The target is an ASCH domain-containing protein from Candidatus Kaiserbacteria.

Target sequence: MATHNLGVKWFLLDSLRSGRKDLEIRVRGRYIDSIHEGDTIIFNGREQRRVKKISHFASFDSAVTGESVKRIAPGRSRNATISFLRELHGRQEQRGVVVFELEMLGPPMAETGG

Starting antibody Fv, with the heavy chain (HC) and light chain (LC) each numbered sequentially: VH: EVQLQQSGPELVQPGASVKISCKTSGYSLTKSSMHWVKQSHGKSLEWIGGIFQVFDIISYKQSFKDKATLTVDKSSSTAYMELNSLTSEDSAVYYCATNGLAYWGQGTLVTVSA VL: DILLTQSPAILSVSPGERVSFSCRASQSVEDFNHWFQQRINGSPRLLIEYVDLSASGIPSRFSGSGSGTDFTLTINSVESEDIADYYCQQNIYDEVTFGSGTKLEIK

Predicted complex (target, then binder):
């Protein structure tokens, strides 16, 4: 169980903090491929999340849907989100796309109460 | 082919302002970012800021936030950077560059006379 | 602020030698590491993007490697036209930073 650092643009940070953004989309690469389910990600040196699930896709077109965009970039359109991701990641999209499903590292919850 | 053509050299007085243009061809300023970089003589490259048009975002390096103003005229495919309150420390070559800094203009020399 | 430390400041090599440039980030930049060449009187030129992806038109003798905080640019057989300054760059967050550069000299 490891800890990793990722960066998100500031305009996504509020939605990440609130939990509205709980999917982080990346391209494959040496650093990204070292992140596994159960690991902790620290976003922008501050926001901690656990990797709940990792999903793989051939491209941003397949990974970003009308439904997933609401969790990747809340309030942004699918097409604008894909355009932004392609601008950010360039030709790395050829390596393949991964989506990290994130969960909060909050205080102990009553989920056992049962 | 992507080409970036910058305006010519400027010799200016301290305290003045200068506006540098960067005309693009083969590159869409409506869908893609434009960046500006400073290089003082004999020194490293220093990123000033960038415009991400698809999300209406302008980012500045903190040290340039009150020095530089970045704009884009989509109709003429031209990006601009205005530098205000010039001092001798602003004497440098200024570059525009596309997303990922993949293509660069030829540079604009700004000389602030003593 | 993410500091990129390049070492050494100057590399002096003979033609045909293999040379490596080092770039260390003060914190992880993931795979958002890029390399630039700047010849005297020239604009910077992108060589390698995203750690190991060669930019358009870049000779195969240039390669990149690394991840996270440690990155390397390699020229496997230096040619005289490779005399230049080399910069690493990161863009993981909203601000972009460059290393201080390494000057390549040919003996």
């Amino acid at each position: 169980m490891a800890t990793h650092n990722l960066g998100v643009k500031w305009f996504l940070l509020d939605s990440l903090r609130s939990g509205r953004k709980d999917l982080e989309i990346r391209v494959r690469g040496r650093y990204i491929d070292s992140i596994h389910e159960g690991d902790t990600i620290i976003f922008n040196g501050r926001e901690q999340r656990r990797v709940k699930k990792i999903s793989h896709f051939a491209s941003f077109d397949s990974a970003v849907t009308g439904e997933s965009v609401k969790r990747i970039a809340p309030g942004r359109s699918r097409n604008a989100t894909i355009s932004f991701l392609r601008e950010l990641h360039g030709r790395q999209e050829q390596r393949g796309v991964v989506v990290f499903e994130l969960e909060m590292l909050g205080p102990p919850m009553a989920e056992t109460g049962g | 082919e992507v080409q970036l053509q910058q305006s010519g050299p400027e010799l200016v007085q301290p305290g003045a302002s200068v506006k540098i243009s960067c005309k693009t061809s083969g590159y869409s300023l409506t869908k893609s970012s434009m960046h500006w970089v400073k290089q003082s003589h004999g020194k490293s490259l220093e990123w000033i800021g960038g415009i991400f048009q698809v999300f209406d975002i302008i980012s500045y390096k903190q040290s340039f936030k009150d020095k530089a103003t970045l704009t884009v005229d989509k109709s003429s495919s031209t990006a601009y950077m205005e530098l205000n309150s010039l001092t001798s420390e602003d004497s440098a070559v200024y570059y525009c560059a596309t997303n990922g800094l993949a293509y660069w203009g030829q540079g604009t020399l700004v000389t602030v006379s003593a | 602020d993410i500091l990129l430390t390049q070492s050494p400041a100057i590399l002096s090599v003979s033609p045909g030698e293999r040379v490596s440039f080092s770039c260390r980030a003060s914190q992880s930049v993931e795979d958002f590491n890029h390399w630039f060449q700047q010849r005297i009187n020239g604009s910077p030129r992108l060589l390698i993007e995203y750690v190991d992806l060669s930019a358009s038109g870049i000779p195969s003798r240039f390669s990149g490697s690394g991840s996270g905080t440690d990155f390397t640019l390699t020229i496997n057989s230096v040619e005289s036209e490779d005399i230049a300054d080399y910069y690493c760059q990161q863009n993981i967050y909203d601000e972009v930073t460059f290393g201080s550069g390494t000057k390549l000299e040919i003996k």

All structures and binding outcomes here are predictions from computed models, not measurements.

## Design 1: HC S32G and V54A

HC S32 grazes target E87, while HC V54 rests against A80 and F84 on the same target helix. Is shrinking both, with S32G and V54A, predicted to harm or help the complex?

Result: Neither; it is roughly neutral. G32 still grazes E87, and A54 keeps only a faint contact with A80, suggesting that the valine's packing contributes little. The starting antibody remains the parent sequence, the best so far and the basis for the next design.

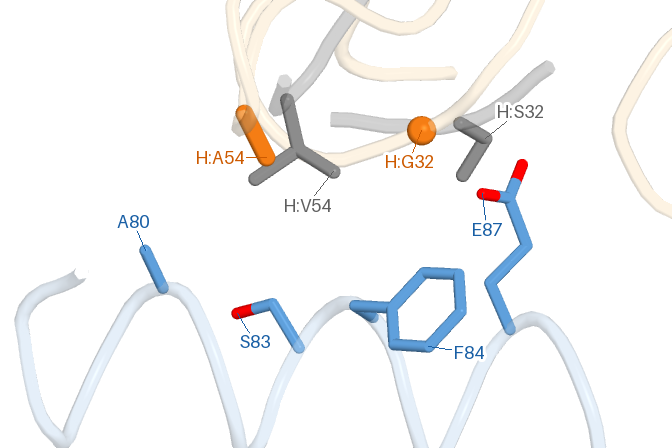
HC V54A and S32G near target A80, S83, F84 and E87, with old side chains gray, new ones orange and target residues blue. Each close-up shows one of several predicted models, with close polar atoms joined by dashes; the discussion ignores those that don't recur across predictions.

## Design 2: HC K31H and I57M

HC K31 only brushes target E87, and HC I57 lies against target F11. Is the predicted effect of K31H with I57M on affinity enhancing, neutral or detrimental?

Result: Neutral, so neither is kept. H31 stays peripheral. The flexible M57 reaches both F11 and F84, and HC F52 picks up target S83, but these extra contacts bring no clear advantage.

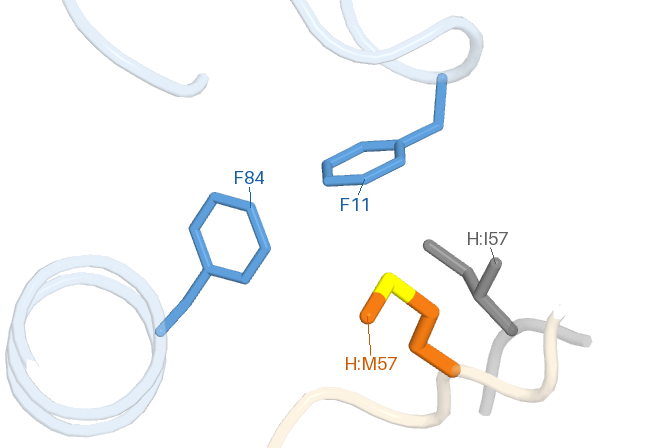
HC I57M beside target F11 and F84.

## Design 3: HC F52Y and LC F32Y

HC F52 sits at the fringe of target E87, and LC F32 packs against target L88. How does adding a hydroxyl to each ring, with F52Y and F32Y, alter predicted recognition?

Result: Recognition is essentially unchanged, and the parent sequence stands. HC Y52 skims F84 and E87. LC Y32 keeps L88 while packing against and hydrogen bonding to H89. That bond may only repay the cost of taking the hydroxyl out of water.

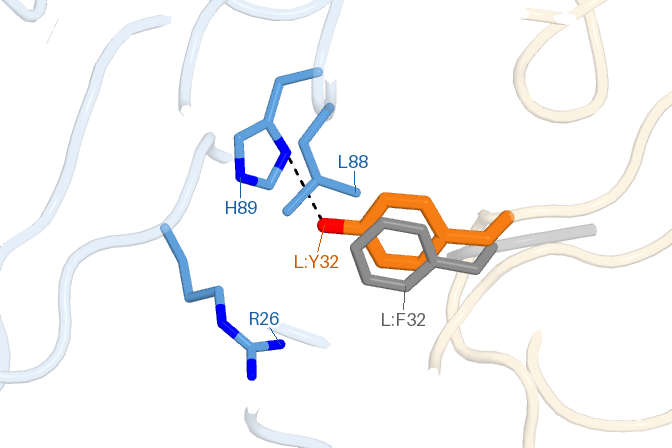
LC F32Y with target R26, L88 and H89.

## Design 4: LC D31N and Y50R

LC D31 lightly contacts target G29, R30, Y31, Q92 and R95. LC Y50 hydrogen bonds to the target's L88 backbone and leans on H89 and Q92. Should we expect D31N with Y50R to boost binding?

Result: Yes, a large boost is predicted, and this becomes the parent sequence. N31 has no persistent contact, while R50 hydrogen bonds to H89 and Q92. A flexible polar side chain may suit this polar patch better than a rigid ring, though the credit cannot be divided between the mutations.

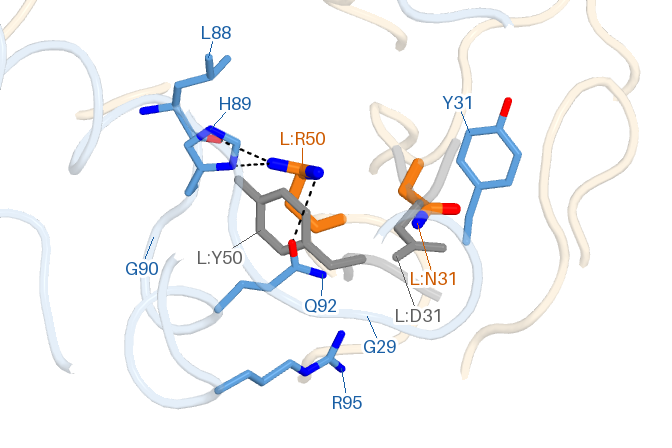
LC Y50R and D31N with target G29, Y31, L88, H89, G90, Q92 and R95.

## Design 5: LC N91D and Y93R

LC N91 and Y93 both use their backbones to hydrogen bond with target K9, and Y93 also covers target G7, W10 and N44. Are N91D and Y93R predicted to be harmful or helpful?

Result: Harmful, and both are dropped. The backbone bonds survive, but R93 packs only against N44. Losing the ring's fit against G7 and W10 is a plausible cause, although the new charge on D91 may also matter.

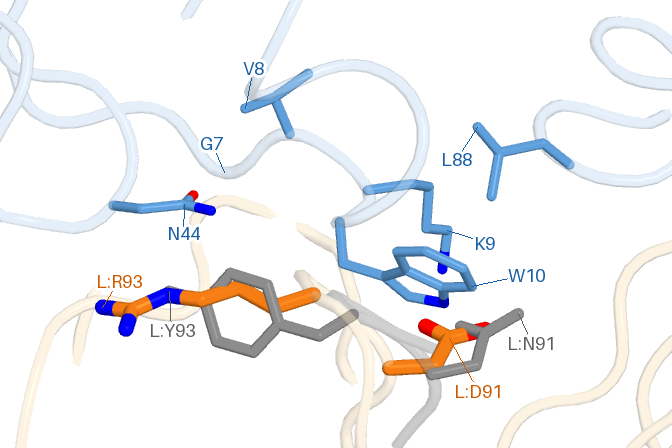
LC Y93R and N91D with target G7, V8, K9, W10, N44 and L88.

## Design 6: HC F52W and LC I92V

In the current parent sequence, HC F52 packs against target F84, and LC I92 against target G7. How should we classify the modelled effect of F52W with I92V on affinity?

Result: Detrimental, so neither is kept. W52 adds contact with E87, but V92 only skims G7 and K9, and LC R50 loses its backbone bond to target Q92. The tryptophan may crowd the helix, or the valine may be too short to pack well.

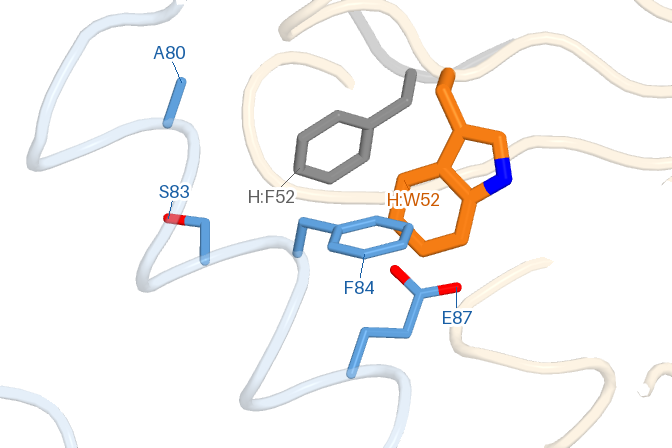
HC F52W beside target A80, S83, F84 and E87.

## Design 7: HC N99K and LC L53E

HC N99 now makes only glancing contact with target E87, while LC L53 lies against target R91 and Q92. What do N99K and L53E do to predicted recognition?

Result: Recognition improves, giving a new parent sequence. K99 remains marginal, whereas E53 keeps Q92 and forms a salt bridge with target R95. LC R50 gains a bond to the target's H89 backbone, and HC G100 loses one to E87. An acid facing this arginine-bearing helix is the likeliest benefit, though it is not tested alone.

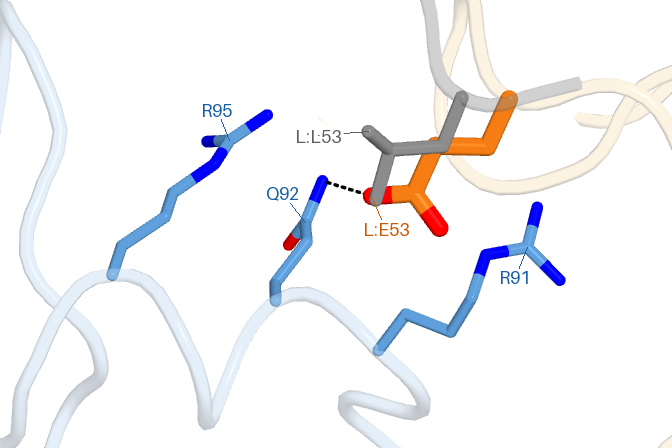
LC L53E with target R91, Q92 and R95.

## Design 8: LC R50Y and S54L

LC R50 hydrogen bonds to the backbone of target L88 and H89 and packs against H89 and Q92. The backbone of LC S54 bonds to target R91. Is a boost in binding likely from R50Y with S54L?

Result: No, expect a steep decline; both are discarded. Y50 keeps the L88 bond and Q92 packing but loses H89, and L54 has no lasting target contact. Either loss could contribute, and HC G100 regaining its E87 bond does not compensate.

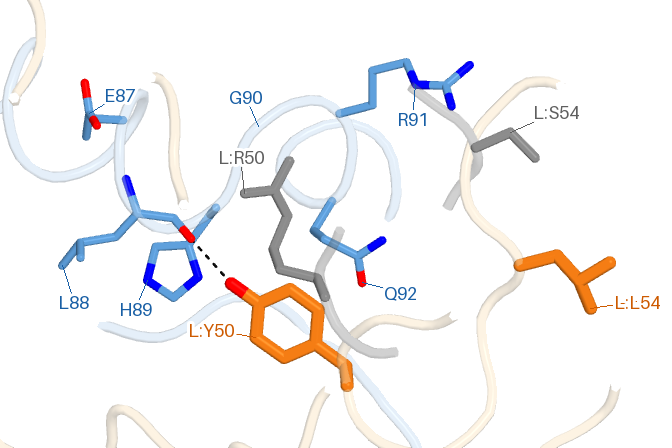
LC R50Y and S54L along target residues E87 to Q92.

## Design 9: HC V54F and I57M

HC V54 touches target A80, and HC I57 touches target F11. Do the models find V54F with I57M harmful or helpful?

Result: Neither, and the parent sequence stays. F54 spreads across A80, S83, F84 and E87, while M57 holds F11. With alanine, valine and phenylalanine all appearing in comparable designs, position 54 seems indifferent to size.

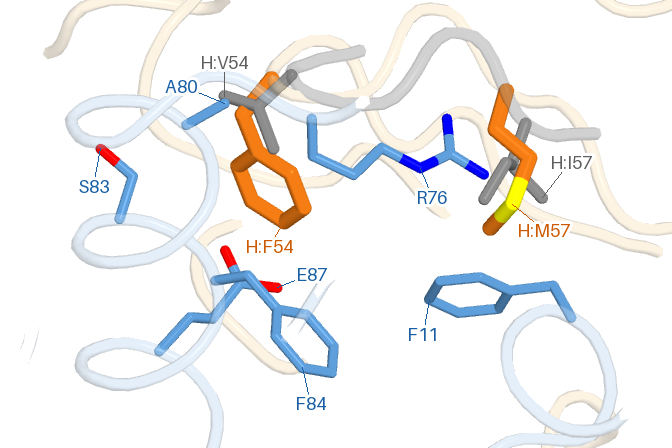
HC V54F and I57M with target F11, R76, A80, S83, F84 and E87.

## Design 10: LC R50S

LC R50 bonds to the target backbone at L88 and H89 and rests on H89 and Q92. Is R50S alone enhancing, neutral or detrimental for predicted affinity?

Result: Neutral, and it is not adopted. S50 gives up those bonds but packs against Q92 and bonds to it through its own backbone. Arginine is evidently dispensable, so the gain in design 4 may owe more to removing tyrosine than to adding a charge.

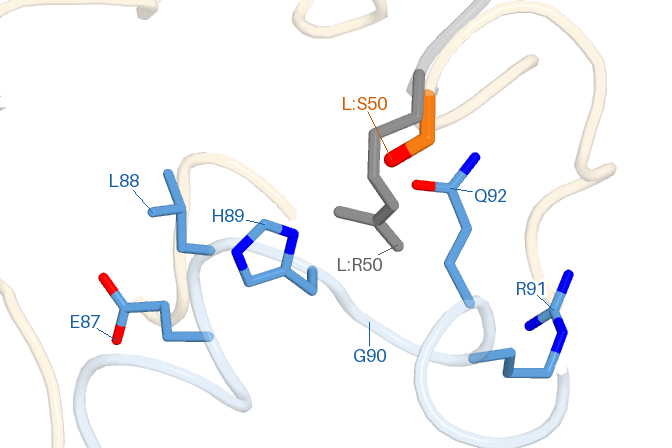
LC R50S along target residues E87 to Q92.

## Design 11: LC F32L

The ring of LC F32 lies against target L88 and H89. How does F32L change modelled recognition?

Result: Recognition worsens sharply, so F32 stays. L32 reaches only L88. Elsewhere, LC E53 loses its salt bridge to target R95 and LC Y93 leaves target W10, while the HC gains contacts with W10 and E87. Since tyrosine is tolerated in design 3, a flat aromatic ring here probably helps seat the LC.

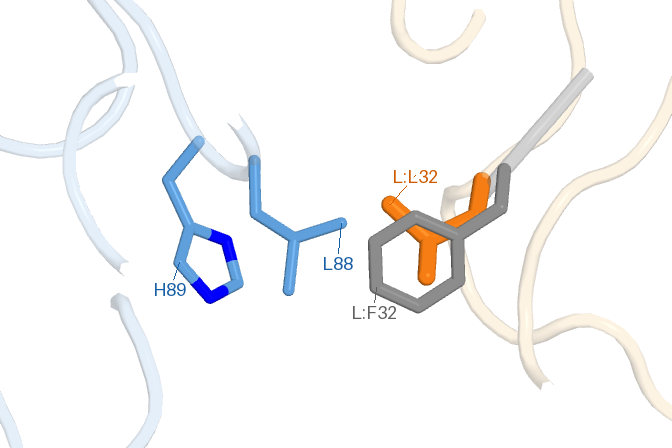
LC F32L beside target L88 and H89.

## Design 12: HC S32T and LC F32L

HC S32 now hydrogen bonds to target E87, and LC F32 spans target L88 and H89. Should we expect stronger binding from HC S32T with LC F32L?

Result: No, a decline is predicted, and the pair is dropped. T32 preserves the E87 bond and HC G100 adds another, but L32 again misses H89. Design 11 points to the missing ring as the likely cause.

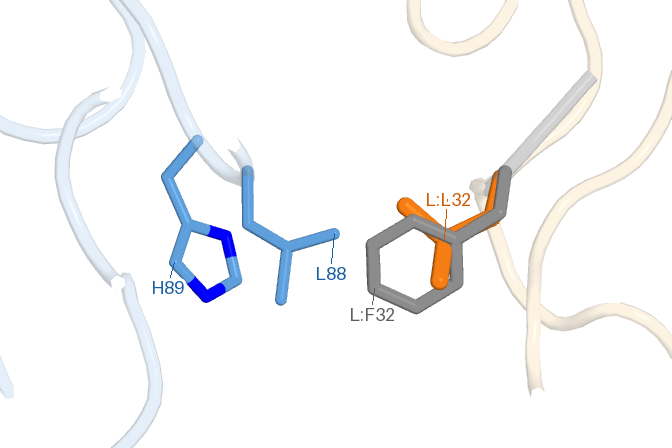
LC F32L with target L88 and H89.

## Design 13: HC F55Y

HC F55 nestles among target F11, R76, A80, T81 and F84. Is F55Y expected to harm or help the complex?

Result: Neither, so phenylalanine is retained. Y55 keeps all that packing and hydrogen bonds to T81 and, through its backbone, to R76. The shared ring probably does most of the work.

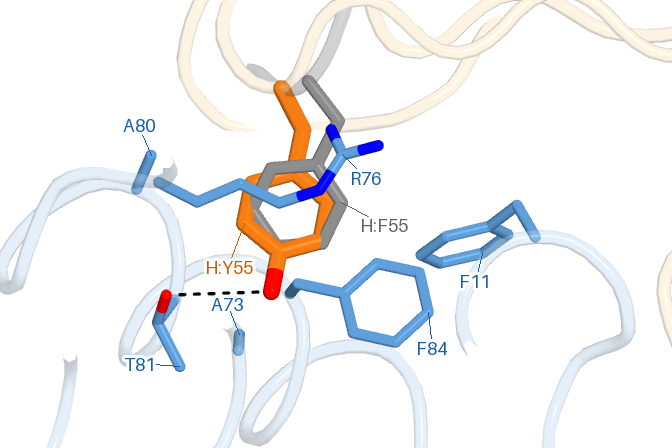
HC F55Y among target F11, A73, R76, A80, T81 and F84.

## Design 14: HC F52L

HC F52 rests against target F84. Which label fits the predicted effect of F52L on affinity: enhancing, neutral or detrimental?

Result: Enhancing, and this becomes the parent sequence. L52 packs against both F11 and F84, HC V54 regains F84, and HC G100 bonds to target E87. A smaller, branched side chain seems to fit these target rings better, consistent with the lack of gain in the tyrosine and tryptophan designs.

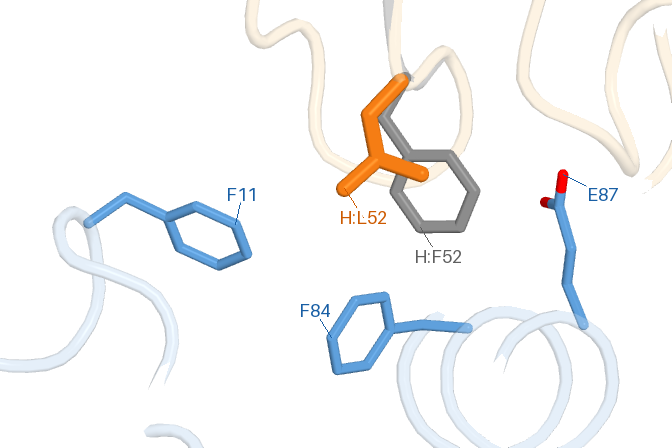
HC F52L with target F11, F84 and E87.

## Design 15: HC S32N and LC R50Y

HC S32 hydrogen bonds to target E87, while LC R50 engages target L88, H89 and Q92. How do S32N and R50Y alter predicted recognition?

Result: Recognition worsens greatly, and both are rejected. N32 loses the E87 bond. Y50 bonds to the L88 and G90 backbones and packs broadly, so its contacts do not explain the fall. Tyrosine 50 is nevertheless what this design shares with design 8.

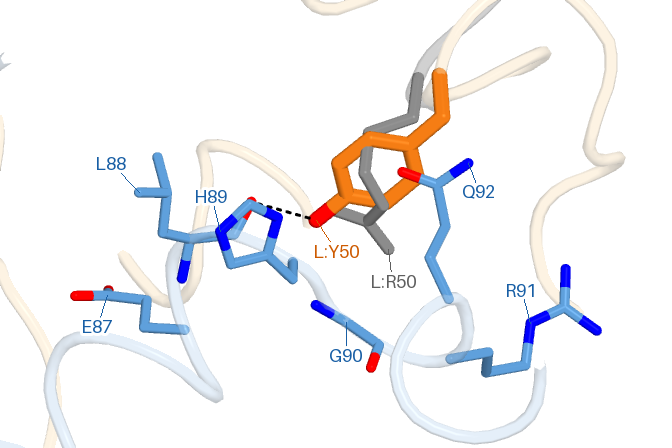
LC R50Y beside target residues E87 to Q92.

## Design 16: LC E53R

LC E53 packs against and hydrogen bonds to target Q92, and forms a salt bridge with target R95. Should reversing its charge with E53R boost binding?

Result: No, expect a decline; E53 stays. R53 loses those contacts and puts a positive charge near R95. LC R50 also loses its bond to target H89, and LC D94 its packing on target K9. Repulsion is the likely cause, supporting the charge pairing proposed in design 7.

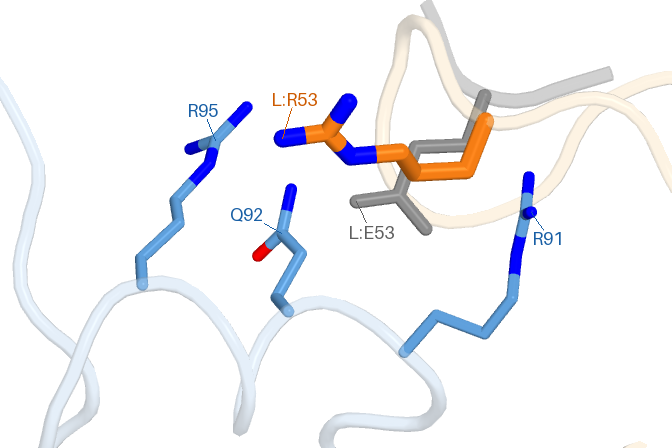
LC E53R with target R91, Q92 and R95.

## Design 17: HC I57E and LC N31K

HC I57 lies against target F11, and LC N31 now hydrogen bonds to target Q92. Are I57E and N31K harmful or helpful in the modelled complex?

Result: Neither, so the parent sequence holds. E57 keeps F11 and forms a salt bridge with target R76, while K31 bonds to H89 and Q92. Both positions may be permissive, or their effects may cancel.

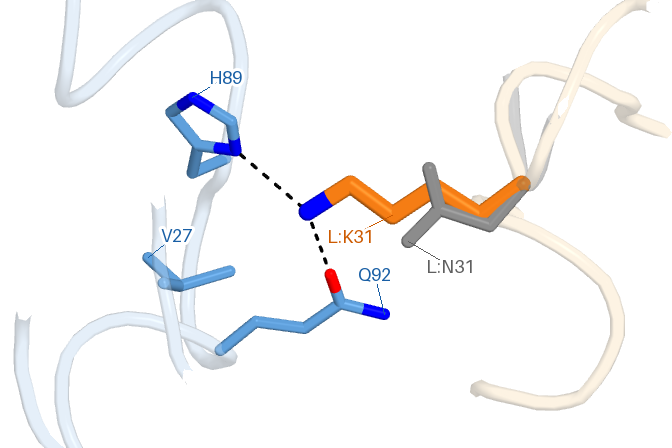
LC N31K with target V27, H89 and Q92.

## Design 18: LC R50Y and I92L

LC R50 contacts target L88, H89 and Q92, and LC I92 packs against target G7. How should we classify the predicted effect of R50Y with I92L on affinity?

Result: Strongly detrimental, and neither is kept. Y50 bonds to the target backbone from L88 to G90, and L92 keeps G7 and adds a backbone bond to K9. However, LC Y93 loses target W10 and N44, and LC D94 loses its K9 packing, while the HC picks up W10. Tyrosine 50 may shift the antibody's seating, though it is never tested alone.

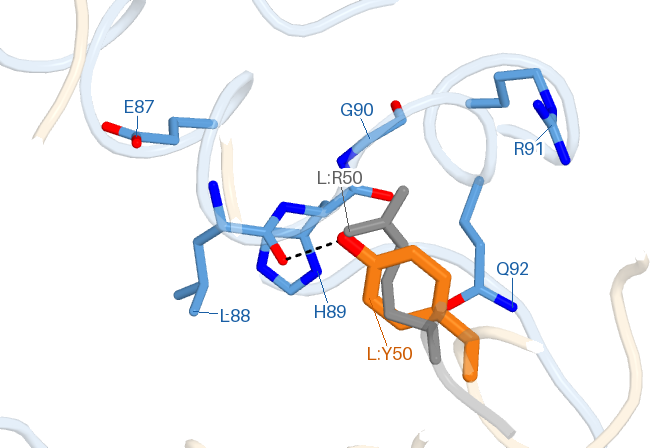
LC R50Y with target residues E87 to Q92.

## What this target wants

The best overall is design 14, predicted to bind far better than the start. It carries HC F52L and N99K with LC D31N, Y50R and L53E.

Final sequence: VH: EVQLQQSGPELVQPGASVKISCKTSGYSLTKSSMHWVKQSHGKSLEWIGGILQVFDIISYKQSFKDKATLTVDKSSSTAYMELNSLTSEDSAVYYCATKGLAYWGQGTLVTVSA VL: DILLTQSPAILSVSPGERVSFSCRASQSVENFNHWFQQRINGSPRLLIERVDESASGIPSRFSGSGSGTDFTLTINSVESEDIADYYCQQNIYDEVTFGSGTKLEIK

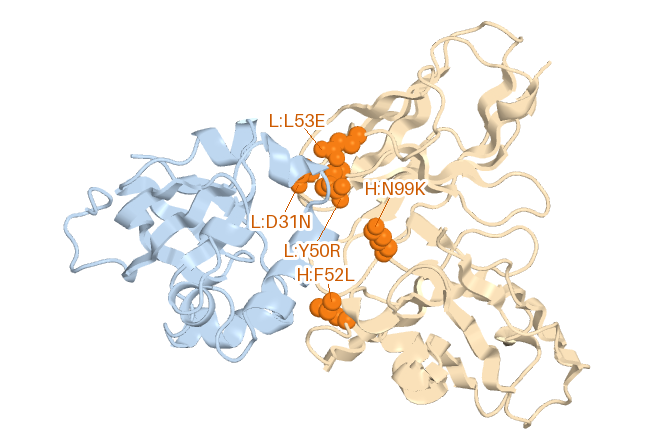
The final complex, with the target pale blue, the binder pale orange and side chains that differ from the start as orange spheres.

On the HC, the predictions favor hydrophobic packing around target F11 and F84, with leucine at 52 and an aromatic ring at 55. HC S32, S33 and the G100 backbone hydrogen bond to target E87, while HC 54 and 57 appear tolerant of change.

On the LC, they favor an aromatic ring at 32 against target L88 and H89, arginine or serine at 50, and glutamate at 53, which joins D52 in pairing with target R95. LC E30 pairs with target R26, and LC 91 to 94 hold the target stretch from G7 to F11 through backbone bonds and packing, notably by Y93.

The predictions argue against leucine at LC 32, arginine at LC 53 and, on evidence from paired mutations, tyrosine at LC 50. Tryptophan at HC 52 and arginine at LC 93 are also suspect. Extra contacts alone often bring no predicted gain; matching shape and charge appears to matter more.